The binder covers a surface of large ribosomal subunit protein bL9, from a Candidatus Kuenenbacteria bacterium, made up of the N-terminal segment, a short strand, a helix bearing two aromatic side chains and a lysine-containing loop.

Target sequence: MIFVKMQVILLKDIKTLGKAGEVRNVSDGYAVNFLVPQKLAVMATADKLAELKTKLAKMEKEKKDKLSQDQNLAVRLQGLKLEIKAKAAQGGKLFAGISEKDIAGELKHQRNIIVPEKSIKIQKHIKEIGEQAVTIDLAHGSSANIVIKIIPLE

Starting design, an 88-residue minibinder: SEEEKEIKELYNEILKLLFEMAKMLMKEDDEEEEELKELVKEHKELGEEVDNFSDKFEGVDDLEEIIKELKKVLEKMEKLYEKIKARQ

Predicted complex (target, then binder):
């Protein structure tokens, strides 16, 4: 009668009420006279609730798909040996060091594996002929270790 | 009725204070401060009390009893408002 509750969807974090995106039951007067006019919340109509549900489901699916892709990629990468031919001076020193971009390029060319450059972690600069381990850090805790074998270009 | 009018006026004042305090607390930056955490908790508890007025007054026919209870809540709101305002 005079005292009625209604559902709202919060648009912003409100310390005493909840986080943005949450659905809360509040007094109707508080919602209509204060929260909604100040753009702190919207009424949780059937259309708005359906829209929120769809958006959350889409975000969850995208997260799950990305996690699955990263896990599959980590399996393909783990233990991989990648040979890179590079010009070297007498004594085996490279004229130019091997970068994350170089490694990403060779992964694409040799193995048809696309890895973002930022995911490639080189612990020690690659300046010489020989083998060196490199870590590929993927999202959500997935990672793989690969071995880069630098051989002289003939 | 005059009682119904007074109820609406008390309710509106309660809601106004609740919102004003919420705005003041939202301006506070130090979320780790213990006094602020306690004030936020008190505000949350009073807001929940207001949200439950529909249940609390369900079946209450005595409008003067409703007025009495609203005045108690308003007094709690005013006391909390002064605590929060003192921080300004």
């Amino acid at each position: 009668m005079i005292f009625v509750k209604m559902q709202v969807i919060l648009l912003k974090d409100i310390k005493t009420l909840g986080k943005a995106g949450e659905v809360r039951n509040v007094s109707d007067g508080y919602a209509v006279n204060f929260l909604v006019p100040q753009k702190l919340a919207v009424m949780a109509t059937a259309d708005k609730l359906a829209e929120l549900k769809t958006k959350l489901a889409k975000m969850e699916k995208e997260k799950k798909d990305k996690l699955s892709q990263d896990q599959n990629l980590a399996v393909r990468l783990q233990g991989l040996k990648l040979e890179i031919k590079a010009k070297a001076a007498q004594g085996g020193k490279l004229f130019a060091g091997i970068s994350e971009k170089d490694i990403a390029g060779e992964l694409k060319h040799q193995r048809n594996i696309i890895v973002p450059e930022k995911s490639i972690k080189i612990q020690k600069h690659i300046k010489e002929i020989g083998e060196q381990a490199v870590t590929i850090d993927l999202a959500h805790g997935s990672s793989a270790n690969i071995v880069i074998k630098i051989i002289p270009l003939e | 009725s005059e009682e119904e009018k007074e109820i609406k006026e008390l309710y509106n004042e309660i809601l106004k204070l609740l919102f004003e305090m919420a705005k003041m607390l939202m301006k506070e930056d130090d979320e780790e401060e213990e006094e602020l955490k306690e004030l936020v908790k008190e505000h949350k508890e009073l807001g929940e009390e207001v949200d439950n007025f529909s249940d609390k007054f369900e079946g209450v026919d005595d409008l003067e009893e409703i007025i009495k209870e609203l005045k108690k809540v308003l007094e709690k709101m005013e006391k909390l408002y002064e605590k929060i305002k003192a921080r300004q």

All structures here are modelled, so every effect on binding is a prediction rather than a measurement.

Target residues are marked as such, and all others belong to the binder. At the start, I7, Y11, F53, S54, F57, I66 and L70, drawn from all three helices, surround target F3. In helix 1, L15, L18 and F19 cover the aromatic patch around target Y30 and F34. The end of that helix, the following loop and part of helix 2 meet the target loop at K15 and T16. Each mutant is built on and compared with the incumbent, the best design so far.

## Mutant 1: L15F and L25E

With L15F and L25E, the binder likely ranks far below the incumbent, here the starting design. L15 lies against target G29, Y30 and F34, and the L25 backbone hydrogen-bonds to target K15. The mutant cannot be placed reliably on the target. Phenylalanine may crowd the aromatic patch, but its effect cannot be separated from that of the glutamate.

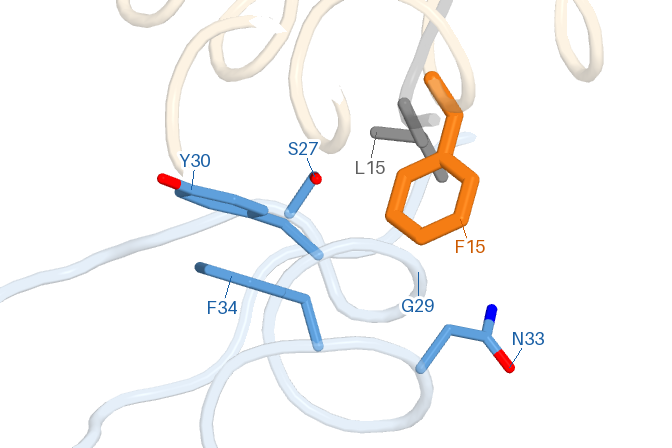
L15F near target S27, G29, Y30, N33 and F34, with the old side chain gray, the new one orange and target residues blue. These views use one predicted model apiece and draw its polar contacts as dashes; the description keeps to bonds found in a majority of the models.

## Mutant 2: L15N and L18R

For L15N with L18R, predicted binding improves relative to the incumbent. N15 keeps the leucine's contacts and adds a hydrogen bond to target S27, while R18 rests on target Y30 as L18 did. Y11 now lies against target S27 and moves its hydrogen bond from there to target D28. The patch seems to suit polar side chains that can still cover a ring, although neither replacement is tested alone. Both are carried forward.

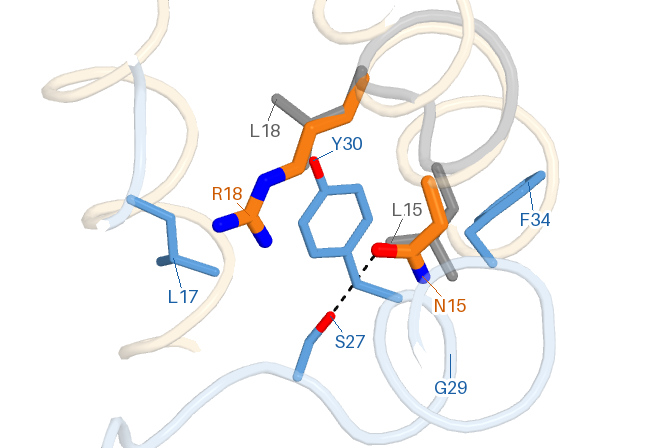
L15N and L18R with target L17, S27, G29, Y30 and F34.

## Mutant 3: H43L and F53W

Binding under H43L and F53W is predicted to improve. In helix 2, L43 gives up the histidine's hydrogen bond to target T16 but stays against it, and W53 takes over the contact with target F3. S54 gains contact with target V4, and N15 loses target G29. Leucine may suit the threonine methyl group, and the larger ring may enclose target F3 better; either could supply the gain. Both join the incumbent.

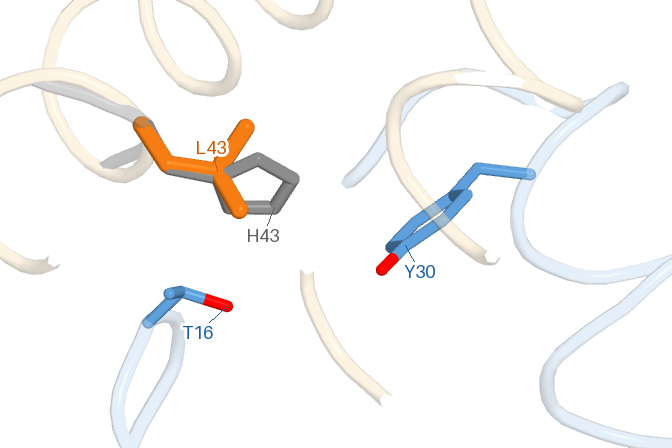
H43L with target T16 and Y30.

## Mutant 4: S54L

The binder bearing S54L is predicted to underperform the incumbent by a wide margin. Serine fits against target F3 and V4, whereas leucine touches target M1, F3 and K5 and loses target V4. E4 also reaches target I2. Despite the new contacts, the added bulk probably disturbs the seating of the target's N-terminal segment.

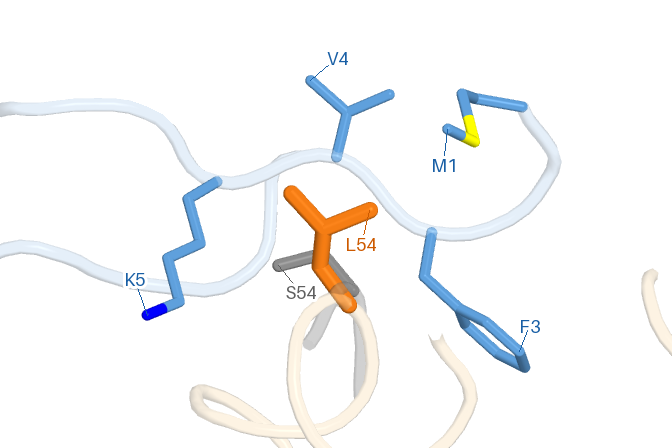
S54L with target M1, F3, V4 and K5.

## Mutant 5: M26D

M26D is classed as affinity-enhancing in the prediction. At the end of helix 1, the incumbent's methionine only grazes target D13 and K15. Aspartate hydrogen-bonds through its side chain to the backbone of target K15, and through its own backbone to the same residue. A short acceptor appears well matched to this loop, and its charge may complement the lysine. D26 is carried forward.

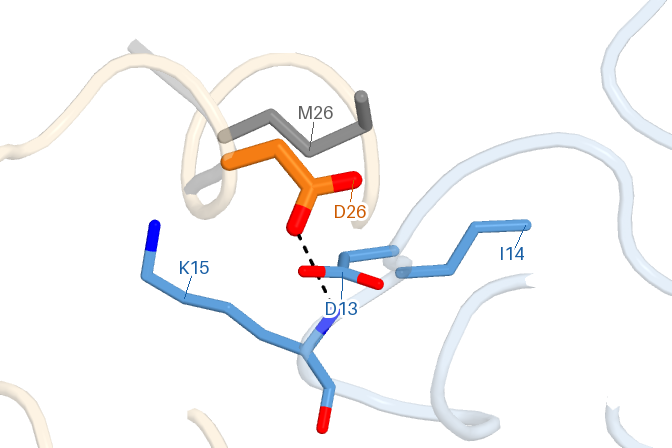
M26D with target D13, I14 and K15.

## Mutant 6: D26H

With D26H, the binder likely ranks below the incumbent. The aspartate's hydrogen bonds to target K15 give way to a marginal contact, and Y11 loses its packing and hydrogen bond with target G29. The larger, mostly neutral ring presumably cannot reproduce the carboxylate's hold.

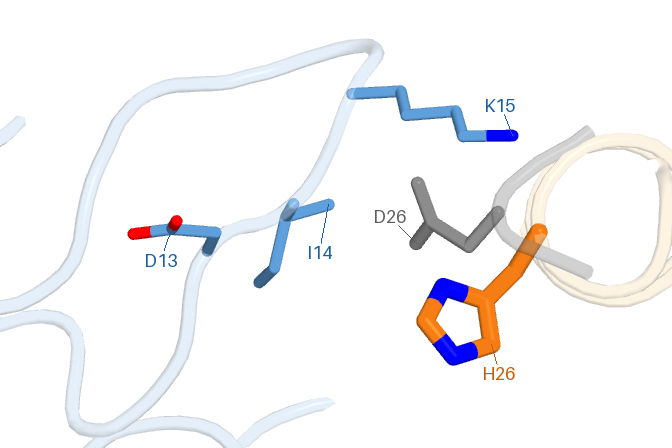
D26H with target D13, I14 and K15.

## Mutant 7: L43R and K44L

For L43R with K44L, predicted binding deteriorates sharply. Both original residues lie against target T16, and the mutant yields no dependable complex. Arginine may fit poorly where leucine meets the threonine, but loss of the lysine could also contribute.

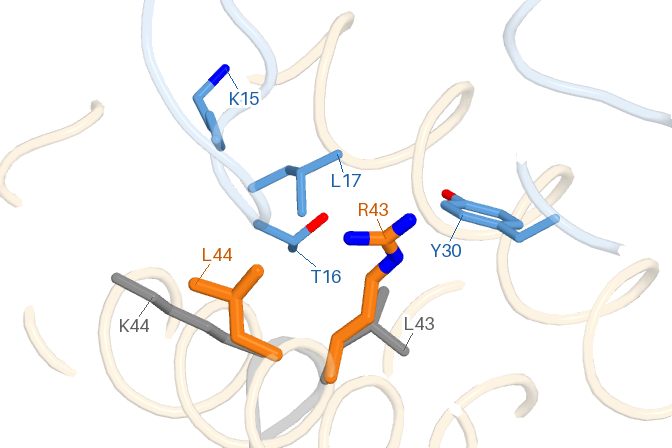
L43R and K44L laid onto the incumbent's pose, with target K15, T16, L17 and Y30.

## Mutant 8: R18Y and F57E

Binding under R18Y and F57E is expected to be severely impaired. In the incumbent, R18 covers target Y30 and F57 lines the pocket for target F3; the mutant's position on the target is uncertain. A carboxylate in that nonpolar pocket is a plausible cause, though the tyrosine may share the blame.

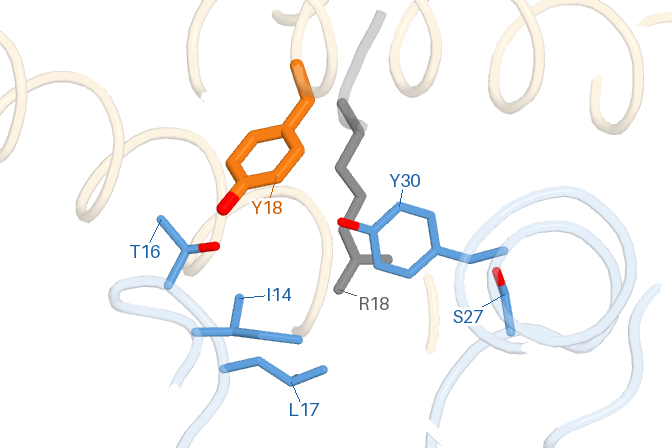
R18Y laid onto the incumbent's pose, with target I14, T16, L17, S27 and Y30.

## Mutant 9: D26S and F57R

The binder bearing D26S and F57R is predicted to perform far worse than the incumbent. It lacks both the carboxylate that bonds to target K15 and a ring that meets target F3, and no trustworthy binding mode emerges. Either charge at position 57 thus accompanies a large loss, though always alongside a second replacement.

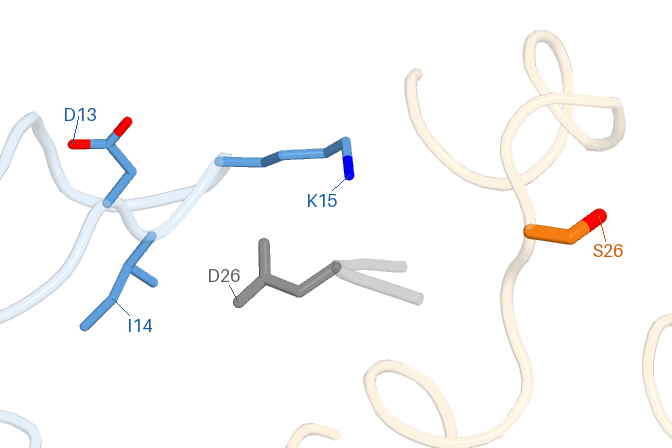
D26S laid onto the incumbent's pose, with target D13, I14 and K15.

## Mutant 10: N15T

N15T is predicted to be roughly affinity-neutral. Threonine loses the hydrogen bond to target S27, keeps target Y30 and F34, and regains target G29. The added packing may offset the lost bond. The incumbent retains N15.

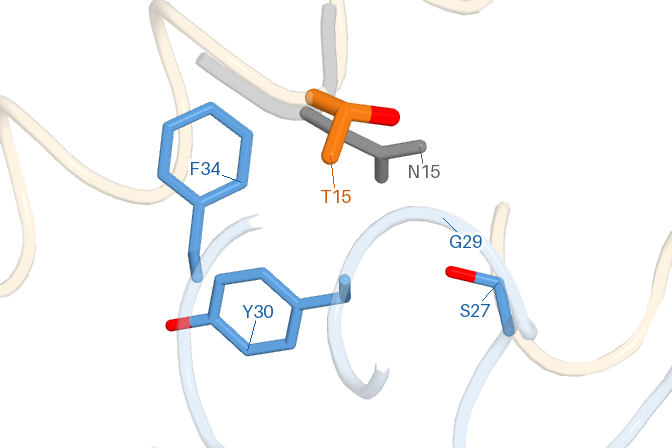
N15T with target S27, G29, Y30 and F34.

## Mutant 11: L25Q and L70Y

With L25Q and L70Y, the binder likely ranks far below the incumbent. Q25 preserves the backbone hydrogen bond to target K15, but Y70 in helix 3 scarcely reaches target F3, which leucine contacted. I7 also loses target F3, K16 loses target F34, and the D26 backbone releases target K15, while Y11 gains a bond to the backbone of target D28. Tyrosine may distort the pocket, although its effect is not isolated.

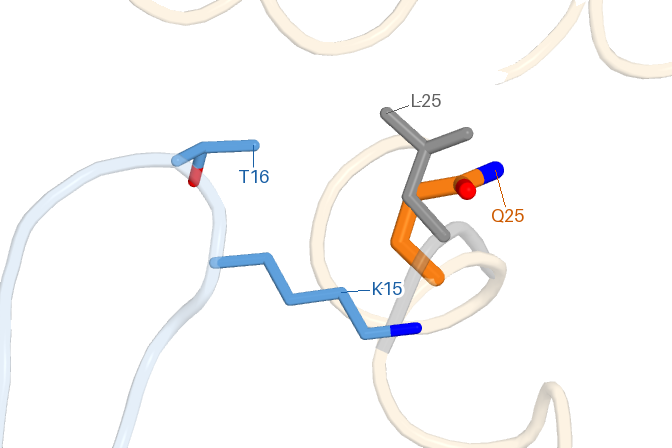
L25Q with target K15 and T16.

## Mutant 12: D26L

For D26L, computed binding deteriorates greatly. Leucine merely brushes target K15, and the aspartate's hydrogen bonds disappear. Y11 again loses target G29, and V40 loses target T16. As with methionine and histidine, the result suggests that this site rewards a compact, charged acceptor over bulk.

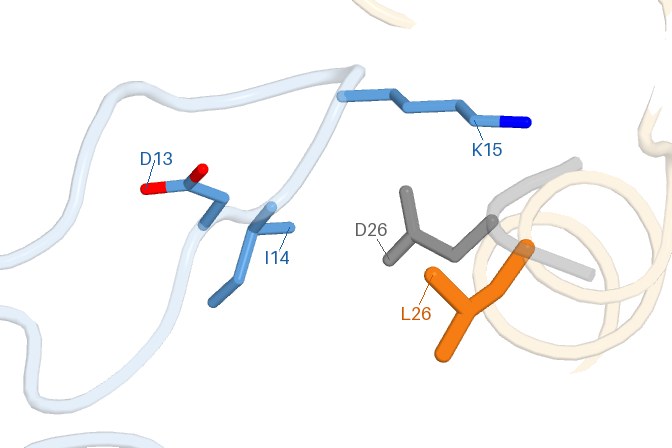
D26L with target D13, I14 and K15.

## Mutant 13: E58S

Binding under E58S is predicted to be essentially preserved. Neither side chain at this loop position makes a lasting contact with the target, which probably explains the tolerance. E58 stays.

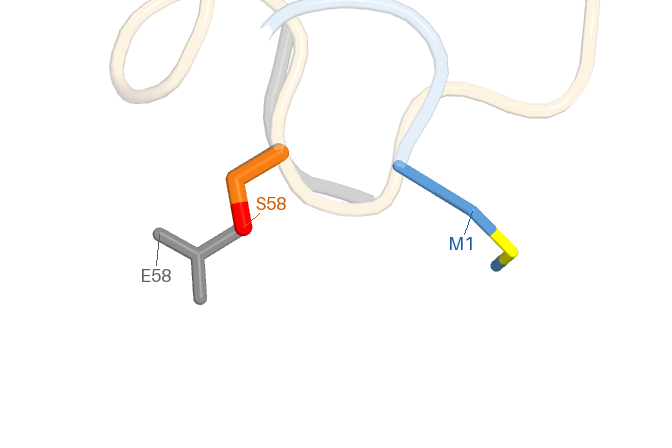
E58S with target M1.

## Mutant 14: K44R

The binder bearing K44R is expected to perform much like the incumbent. Arginine keeps the lysine's charge and its contact with target T16, and adds a hydrogen bond to the backbone of target K15. That bond may do little more than replace one to water. K44 is retained.

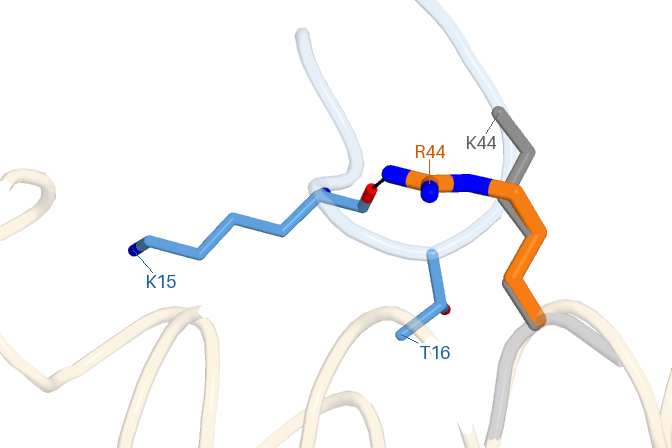
K44R with target K15 and T16.

## Mutant 15: A22R and E58P

A22R with E58P is predicted to be strongly affinity-reducing. In helix 1, A22 hardly meets target T16 and Y30, whereas arginine reaches target I14. Position 58 still makes no stable contact. N52 gains packing against target K5, but I7 loses target F3 and Y11 loses target G29. The long cationic side chain may displace the target, or proline may strain the loop next to F57.

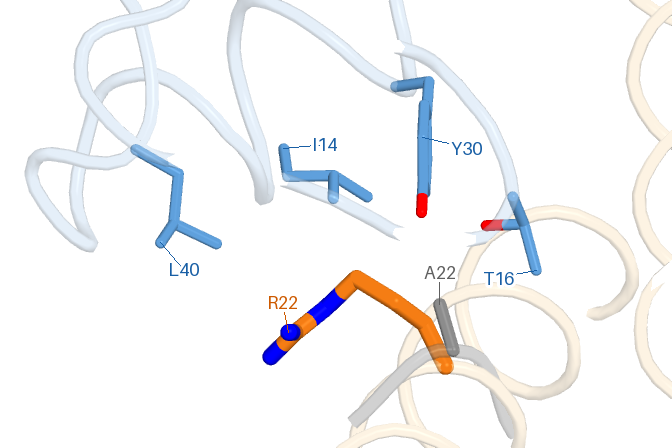
A22R with target I14, T16, Y30 and L40.

## Mutant 16: A22M and W53F

With A22M and W53F, the binder likely ranks alongside the incumbent. Methionine extends to target I14, beyond alanine's reach, and phenylalanine maintains the contact with target F3. Both may be neutral, or a gain at one site may cancel a loss at the other. Neither is adopted.

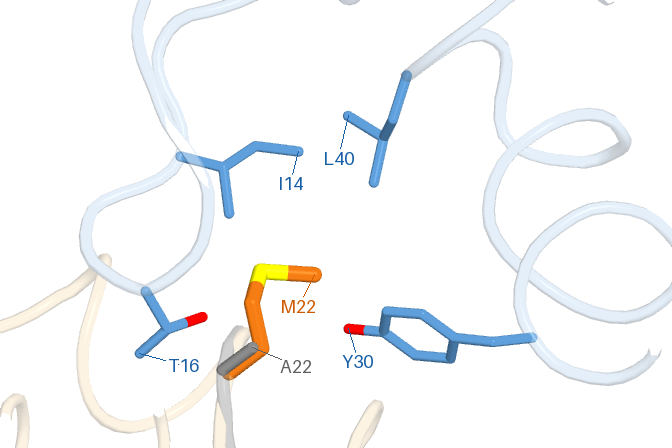
A22M with target I14, T16, Y30 and L40.

## Mutant 17: A22E

For A22E, predicted binding persists about unchanged. Unlike alanine, glutamate lies against target I14 and T16 and hydrogen-bonds to the backbone of target K15 and T16 and to the threonine side chain. E31 gains a salt bridge with target K15, but L25 and D26 lose their bonds to that residue. One polar network appears to substitute for another, and A22 stays.

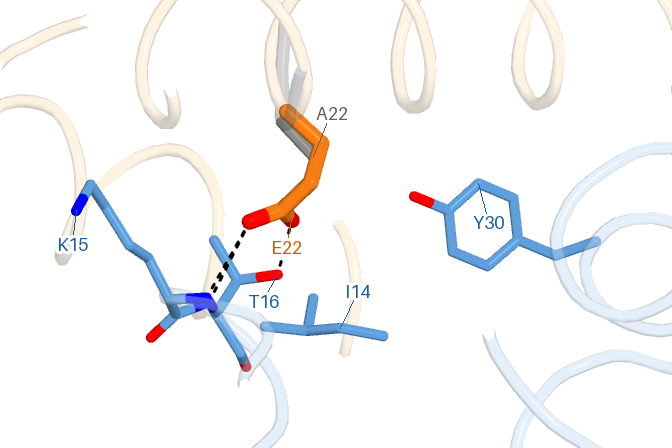
A22E with target I14, K15, T16 and Y30.

## Final design and target preferences

The best design overall is mutant 5, which carries L15N, L18R, M26D, H43L and F53W and is predicted to bind far better than the start.

Final sequence: SEEEKEIKELYNEINKLRFEMAKMLDKEDDEEEEELKELVKELKELGEEVDNWSDKFEGVDDLEEIIKELKKVLEKMEKLYEKIKARQ

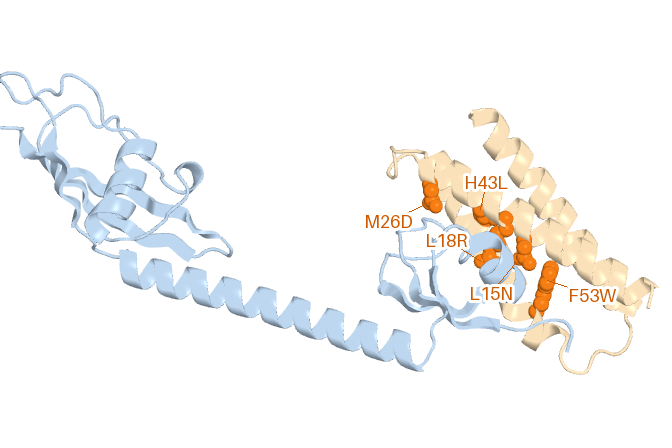
The final complex, with the target pale blue, the binder pale orange and side chains that differ from the start as orange spheres.

Around target F3, the predictions favor a largely nonpolar pocket of I7, Y11, F57, I66 and L70, with an aromatic residue at 53 and a small one at 54. Nearby, N52 and D55 bond to target K5, and D51 to the backbone of target S27. Over target Y30 and F34, the favored design combines F19 and the long side chain of R18 with a small polar residue at 15, where asparagine and threonine both serve. At the target loop, it places aspartate at 26 against target K15, and leucine at 43 with lysine or arginine at 44 against target T16.

The predictions disfavor leucine at 54 and histidine or leucine at 26. Less certainly, because these replacements come in pairs, they argue against charge at 57, aromatic rings at 15 or 70, and arginine at 22 or 43. Further hydrogen bonds to the target loop from 22 or 44 bring no predicted gain.